Side-chain changes in a nanobody modelled against a pneumococcal D-alanyl carrier protein

The surface covered by the nanobody lay mainly along the C-terminal helix of the D-alanyl carrier protein of Streptococcus pneumoniae and extended onto the start of its N-terminal helix. All structures and binding effects described here came from computation, not from measurement. Numbering runs sequentially along each chain and follows no antibody scheme.

Target sequence: MDIKSEVIEIIDELFMEDVSDMMDEDLFDAGVLDSMGTVELIVEIENRFDIRVPVTEFGRDDWNTANKIIAGIVELQNA

Starting nanobody: QVQLQESGGGLVQAGGSLRLSCAASGNIGVILKSGWYRQAPGKEREFVAGIRFLGGIDYADSVKGRFTISRDNAKNTVYLQMNSLKPEDTAVYYCAVGRLRIGDTIELLEYWGQGTQVTVSS

Predicted complex (target, then binder):
Amino acid sequence: MDIKSEVIEIIDELFMEDVSDMMDEDLFDAGVLDSMGTVELIVEIENRFDIRVPVTEFGRDDWNTANKIIAGIVELQNA
Amino acid sequence: QVQLQESGGGLVQAGGSLRLSCAASGNIGVILKSGWYRQAPGKEREFVAGIRFLGGIDYADSVKGRFTISRDNAKNTVYLQMNSLKPEDTAVYYCAVGRLRIGDTIELLEYWGQGTQVTVSS
């Protein structure tokens, strides 16, 4: 399963939201994601992709859309 | 499409400084990396400095300690501060960005500016 499909699936599993039509929408403004949900999402991303996310170095605006989350995963997998 | 506009090049004496800017416009999307390359006459284009999506920064050895890359995401602009310039820094400097196209596959699309001339006289 590709990174895009896995991210969509993780968000659906954690938050019961299908973001496939809103990949560039701000997930906080949409009510999909909040501060606690971000922690859960990061843990699941770390486990699913076998990476370490530097959580203390990100502001909300760095992770606020599904496509930005994908970009972060792509970079961390190539680190 | 992404359009890149460089500015800030020119003629400067050795030991001087210049600040290059690269403003991105158009359908910018998600930029995975951006940076600067340069090409001197008769030479191959070479990497100078880059900044990644998560903020990681890389420099060519020849410019470390003298050049500083930075960005302003609100302005879609990347900068190169060039200090302690030497005649061997003379080149056309190109801005480059890698934009992610996220569809059925994830592709990295490369875009290049037209270049700005930097000339360092002794």
């Amino acid at each position: 399963m590709d990174i895009k499909s896995e991210v969509i699936e993780i968000i659906d599993e954690l938050f019961m939201e299908d973001v496939s039509d809103m990949m560039d929408e701000d997930l906080f403004d949409a009510g999909v994601l909040d501060s606690m949900g971000t922690v859960e999402l990061i843990v699941e991303i770390e486990n699913r992709f076998d990476i370490r996310v530097p959580v203390t170095e990100f502001g909300r605006d760095d992770w606020n859309t599904a496509n930005k989350i994908i970009a972060g995963i792509v970079e961390l997998q190539n680190a | 499409q992404v359009q890149l506009q460089e500015s800030g090049g020119g003629l400067v004496q050795a030991g001087g400084s210049l600040r290059l800017s690269c403003a991105a416009s158009g359908n910018i999307g998600v930029i995975l990396k951006s940076g600067w390359y340069r090409q001197a006459p008769g030479k191959e284009r070479e990497f100078v400095a880059g900044i990644r999506f998560l903020g990681g920064i890389d420099y060519a050895d020849s410019v470390k300690g003298r050049f500083t890359i930075s960005r302003d995401n609100a302005k879609n602009t990347v900068y190169l501060q060039m200090n302690s310039l030497k005649p061997e820094d003379t080149a056309v400097y190109y801005c480059a960005v890698g934009r992610l196209r996220i569809g059925d596959t994830i592709e990295l699309l490369e875009y290049w500016g037209q270049g700005t001339q930097v000339t360092v006289s002794s």

In the starting model, the binder's CDR1 placed Leu32 against target Ala71 and Val74. In CDR2, Arg52 formed a salt bridge with target Glu75, while Phe53 and Leu54 lay along the same helix. CDR3 set Leu100 on target Ala71, Ile102 on Lys4, Asn67 and Ile70, and Ile106 on Ile3 and Val74. Each mutant was built on, and compared with, the best design up to that point, termed the incumbent.

For F53T+L54G+I102Q, predicted binding deteriorated sharply relative to the starting design. Binder Phe53 had covered target Lys68, Ala71 and Gly72, and Leu54 had met Gly72, Glu75 and Leu76, but the mutant could not be placed reliably. Shrinking both while making position 102 polar probably removed too much nonpolar surface, although no single edit could be blamed.

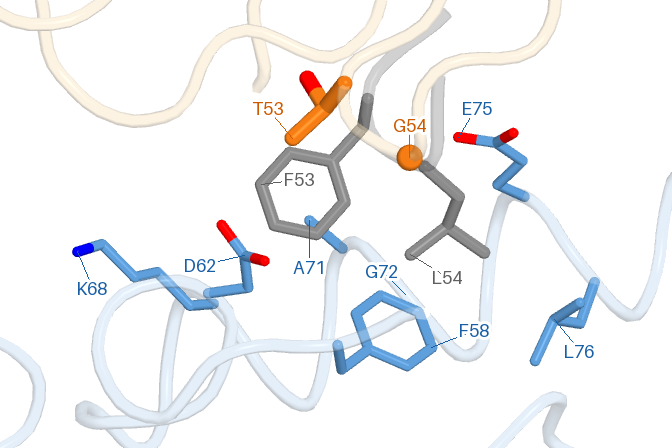
F53T and L54G laid onto the earlier pose near target Lys68, Ala71, Gly72 and Glu75, with old side chains gray, new ones orange and target residues blue. Dashes in these pictures mark polar contacts in a single prediction; the text counts only contacts that most of the models share.

With L54V+I102L+D104E, the predicted affinity fell steeply. These edits preserved chemical character at two packing positions and at binder Asp104, which only grazed target Asp2, yet no dependable pose emerged. Side-chain length and branching may therefore have mattered, but the individual effects were not separated.

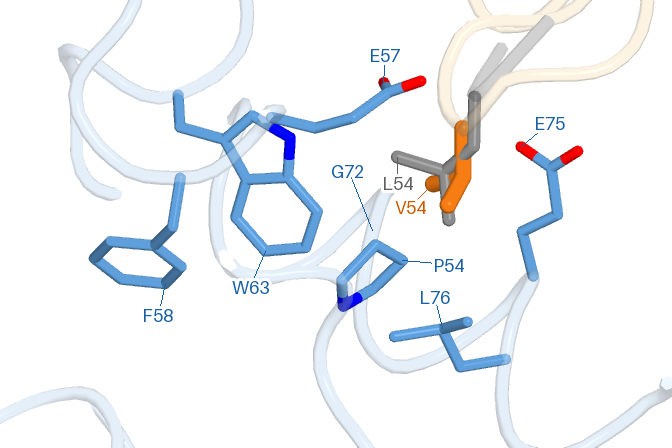
L54V beside target Trp63, Gly72, Glu75 and Leu76.

Introduced into the binder, L108E left the predicted affinity essentially unchanged. Neither leucine nor glutamate at this CDR3 position made lasting contact with the target, which plausibly explained the tolerance of a charge. The starting design remained the incumbent.

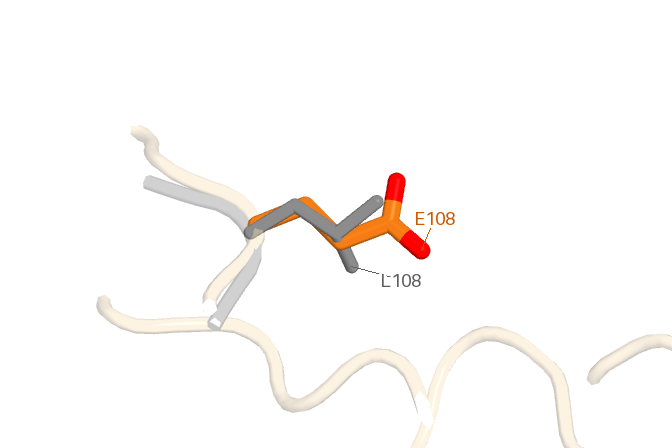
L108E, with no target residue close enough to be drawn.

When the binder carried V30I, its computed affinity rose. In CDR1, Val30 had only brushed target Asn67 and Ala71, whereas Ile30 rested against Asn67 and Lys68. The extra carbon appeared to close a small gap, and this mutant became the incumbent.

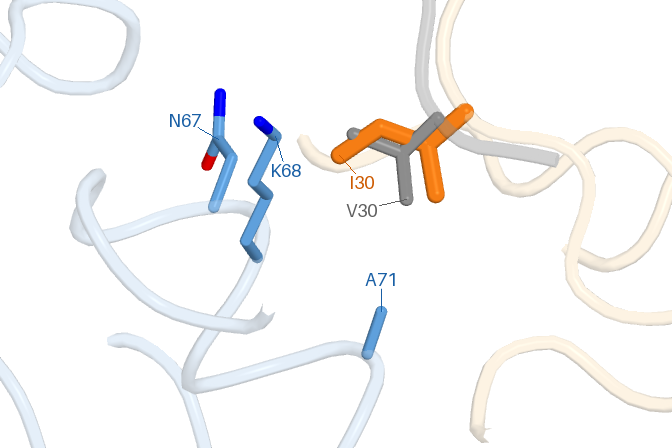
V30I beside target Asn67, Lys68 and Ala71.

Once the binder took on F53N, its predicted engagement with the target was impaired. Asparagine kept the backbone hydrogen bond to target Glu75 but gave up the ring's packing on Lys68, Ala71 and Gly72, and binder Leu54 also left Gly72. Binder Ile30 gained contact with Ala71, apparently too little compensation. Alanine and glycine leave a helix face open, which may suit a broad nonpolar partner.

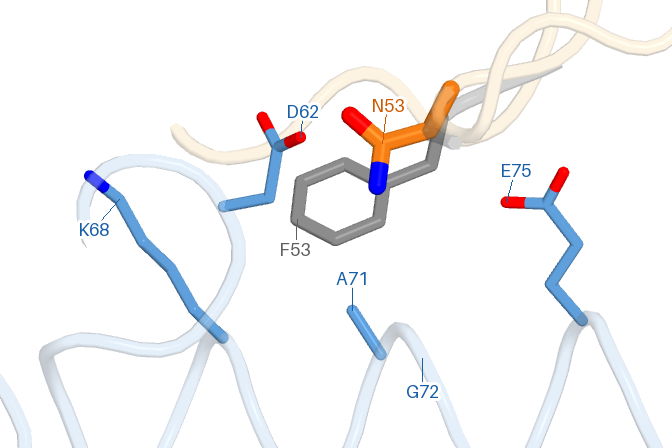
F53N beside target Lys68, Ala71, Gly72 and Glu75.

For D104Q, predicted binding held steady. Like the aspartate, the glutamine scarcely reached target Asp2, so removing a negative charge at this edge seemed to matter little. Binder Ile106 picked up contact with target Val74, but the edit was not kept.

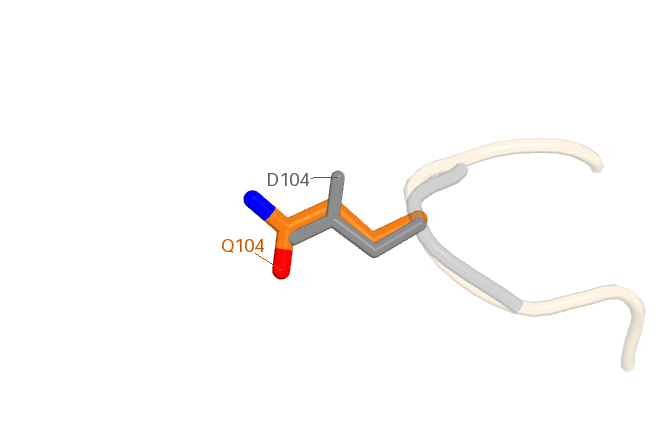
D104Q, with no target residue near enough to appear.

With I106L, the computed affinity stayed about where it was. Isoleucine had packed against target Ile3 in the incumbent, and leucine reached Ile70 as well. Either isomer evidently suited this hydrophobic patch between the helices, and the incumbent stood.

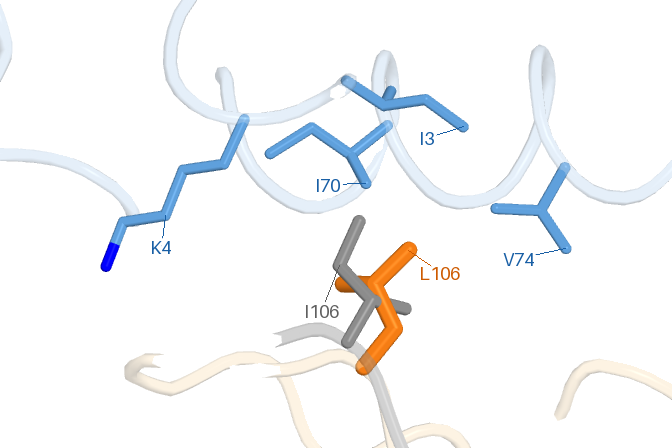
I106L among target Ile3, Lys4, Ile70 and Val74.

Introduced at the same position, I106K severely compromised the predicted affinity. The contact with target Ile3 gave way to a complex that could not be modelled with confidence. A likely cause was the cost of placing a charge on a nonpolar patch, close to the target's own Lys4.

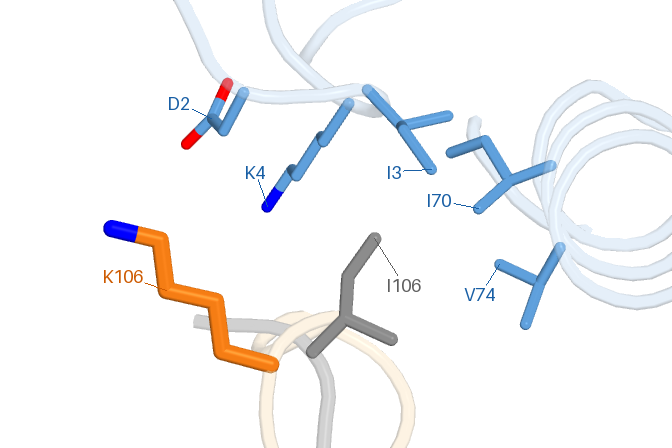
I106K laid onto the earlier pose near target Ile3, Lys4, Ile70 and Val74.

When the binder carried G98T+I106L+L108E, its predicted affinity rose. Leu106 again met target Ile3 and Ile70, Glu108 lightly approached Val74 and Asn78, and binder Leu32 gained packing on Val74. Position 98 stayed off the target, although replacing glycine might have stiffened CDR3. I106L and L108E had each been neutral alone, but G98T was never isolated, so the gain belonged to the combination. All three edits were carried forward.

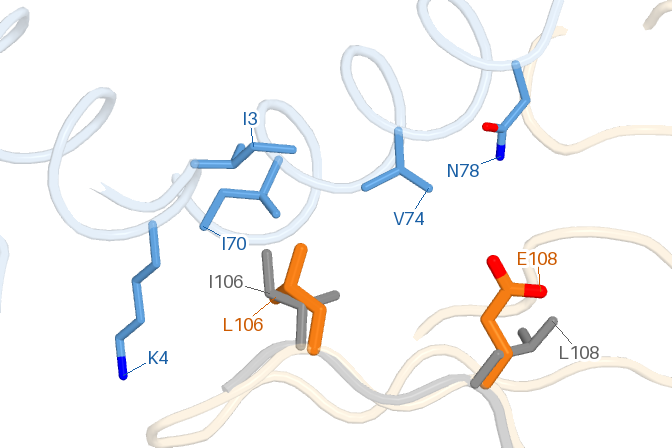
I106L and L108E near target Ile3, Ile70, Val74 and Asn78.

Once the binder took on R99D, its modelled engagement was enhanced. The contacts did not explain this, since neither residue at this CDR3 position held on to the target, and binder Leu32 lost its packing on target Val74. The charge reversal joined the incumbent.

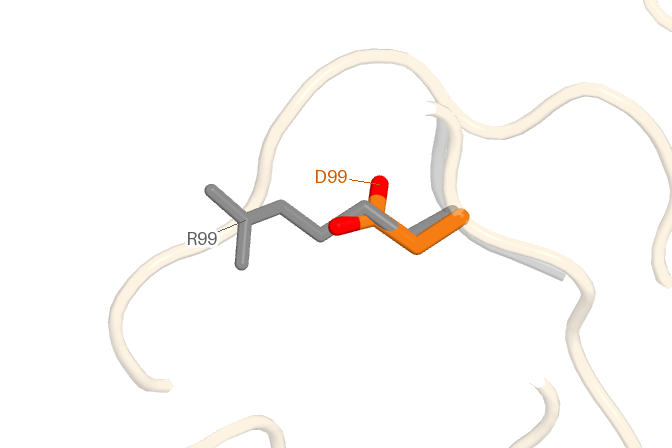
R99D, with no target residue within drawing range.

For I30K, predicted binding deteriorated greatly. Ile30 had been lying against target Asn67, Lys68 and Ala71; lysine retained Asn67 and Ala71, lost Lys68 and formed a salt bridge with Asp24. Elsewhere, binder Leu100 gained target Val74, and Glu108 made a hydrogen bond to target Asn78. These additions were presumably outweighed by poorer packing and a positive charge beside target Lys68.

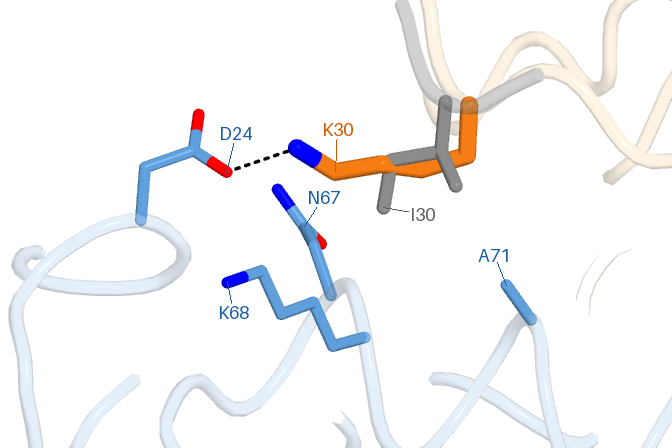
I30K beside target Asp24, Asn67, Lys68 and Ala71.

With T98W+D99T+L106I, the computed affinity fell. Positions 98 and 99 remained clear of the target, while Ile106 only skimmed target Ile3, Lys4 and Ile70. Binder Leu32 exchanged target Ala71 for Val74, and binder Ile102 lost Lys4. Because the two isomers at 106 had earlier performed alike, the loosening could have originated elsewhere in CDR3.

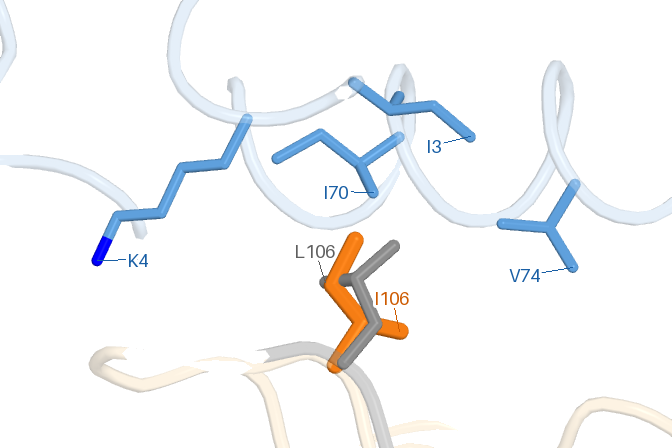
L106I near target Ile3, Lys4, Ile70 and Val74.

Introduced into the incumbent, I30G gave a much poorer predicted affinity, and no trustworthy pose was found. Glycine removed the side chain that had covered target Asn67, Lys68 and Ala71, and may also have made CDR1 more flexible.

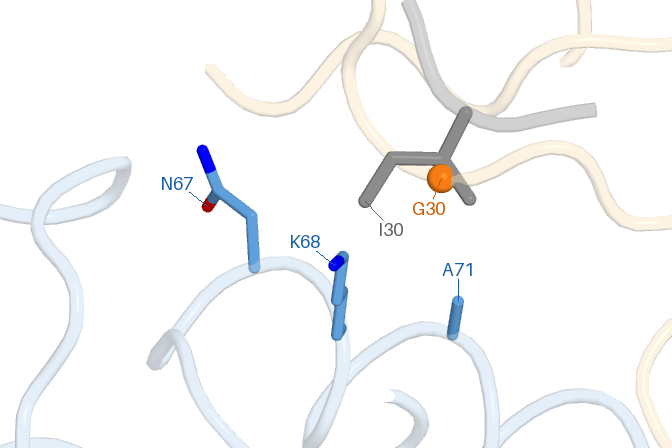
I30G beside target Asn67, Lys68 and Ala71.

When the binder carried L106F, its expected affinity dropped sharply. Leucine had fitted against target Ile3 and Ile70, but the aromatic mutant had no well-defined placement. Hydrophobicity alone was apparently insufficient, the ring probably being too bulky or rigid for the site.

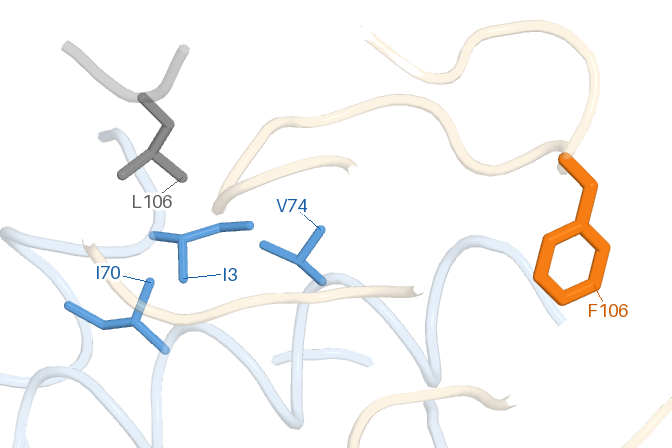
L106F laid onto the earlier pose near target Ile3, Ile70 and Val74.

Once the binder took on F53W, its predicted engagement was weakened. Tryptophan kept target Lys68 and Ala71 and the backbone hydrogen bond to Glu75, but lost Gly72, while binder Ile102 parted from target Lys4. Together with F53N, this suggested that phenylalanine matched the helix face in both size and character.

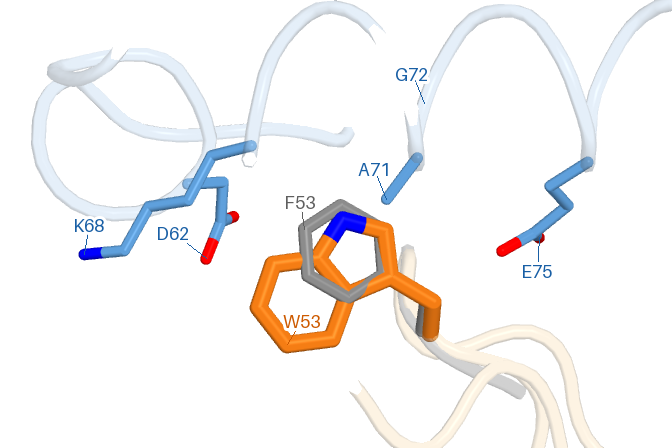
F53W beside target Lys68, Ala71, Gly72 and Glu75.

For L54A, predicted binding deteriorated. In the incumbent, Leu54 packed against target Trp63, Gly72, Glu75 and Leu76. Alanine preserved the backbone hydrogen bond to Glu75 but packed only on Phe58, and was probably too short to fill the space.

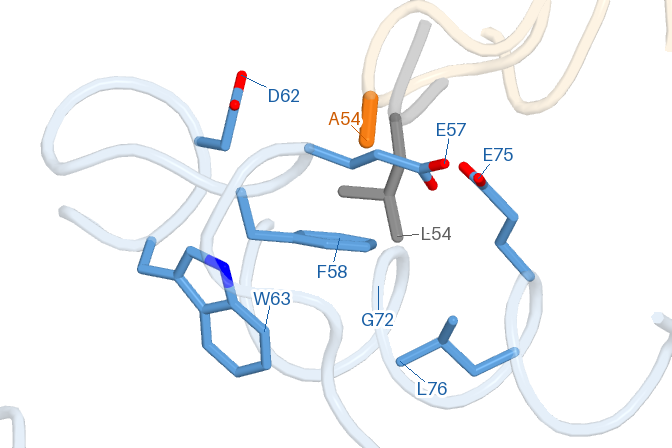
L54A near target Phe58, Trp63, Gly72, Glu75 and Leu76.

With F53A+L100I+D104N, the computed affinity fell a long way, leaving the pose uncertain. The edits removed the ring over target Lys68, Ala71 and Gly72, reshaped another contact with Ala71, and neutralized the residue near Asp2. Loss of the ring was a plausible contributor, given F53N, but it was not tested separately in this mutant.

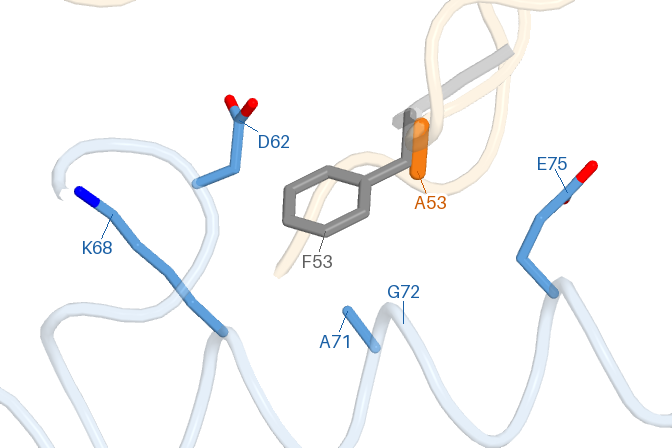
F53A beside target Lys68, Ala71, Gly72 and Glu75.

Introduced into CDR1, L32H compromised the predicted affinity. Leucine had packed on target Ala71, whereas histidine also reached Val74 and Glu75 and formed a hydrogen bond to the Ala71 backbone. The wider contacts did not account for the decline; partly burying a polar ring may have cost more than it returned.

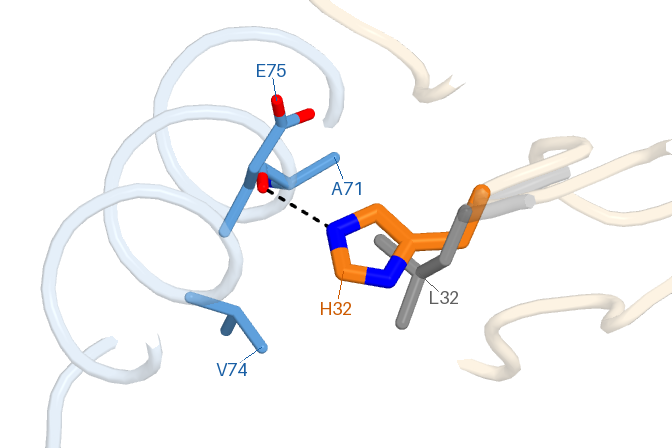
L32H beside target Ala71, Val74 and Glu75.

The best design overall was thus V30I+G98T+R99D+I106L+L108E. It was predicted to bind far better than the starting nanobody, and its interface was modelled with confidence.

Final nanobody: QVQLQESGGGLVQAGGSLRLSCAASGNIGIILKSGWYRQAPGKEREFVAGIRFLGGIDYADSVKGRFTISRDNAKNTVYLQMNSLKPEDTAVYYCAVTDLRIGDTLEELEYWGQGTQVTVSS

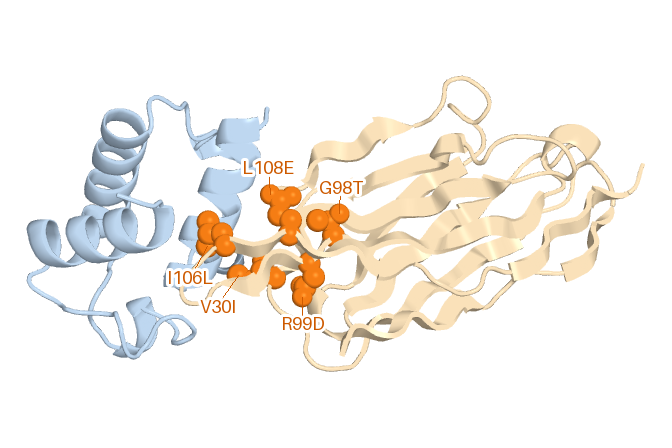
The whole final complex, with the target pale blue, the binder pale orange and side chains that differ from the start as orange spheres.

Taken together, the predictions favored closely fitted nonpolar side chains along the target's C-terminal helix. The preferred binder residues were isoleucine at 30 against Asn67, Lys68 and Ala71, leucine at 32 on Ala71, phenylalanine at 53 over Lys68, Ala71 and Gly72, and leucine at 54 beside Trp63 and Leu76. Target Glu75 supplied a polar anchor, through a salt bridge with binder Arg52 and backbone hydrogen bonds involving positions 53 and 54. In CDR3, position 106 suited leucine or isoleucine against target Ile3. Binder Leu100 and Ile102, never varied alone, completed the packing, and Gly103 made a backbone hydrogen bond to target Lys4.

Away from this core, the predictions favored aspartate over arginine at binder position 99, for unclear reasons, and tolerated glutamine at 104 and glutamate at 108. They argued against lysine at 30 or 106, polar replacements at 32 or 53, truncation at 30 or 54, and larger rings at 53 or 106. A new salt bridge or hydrogen bond did not, in these models, make up for replacing a well-fitted hydrophobic side chain.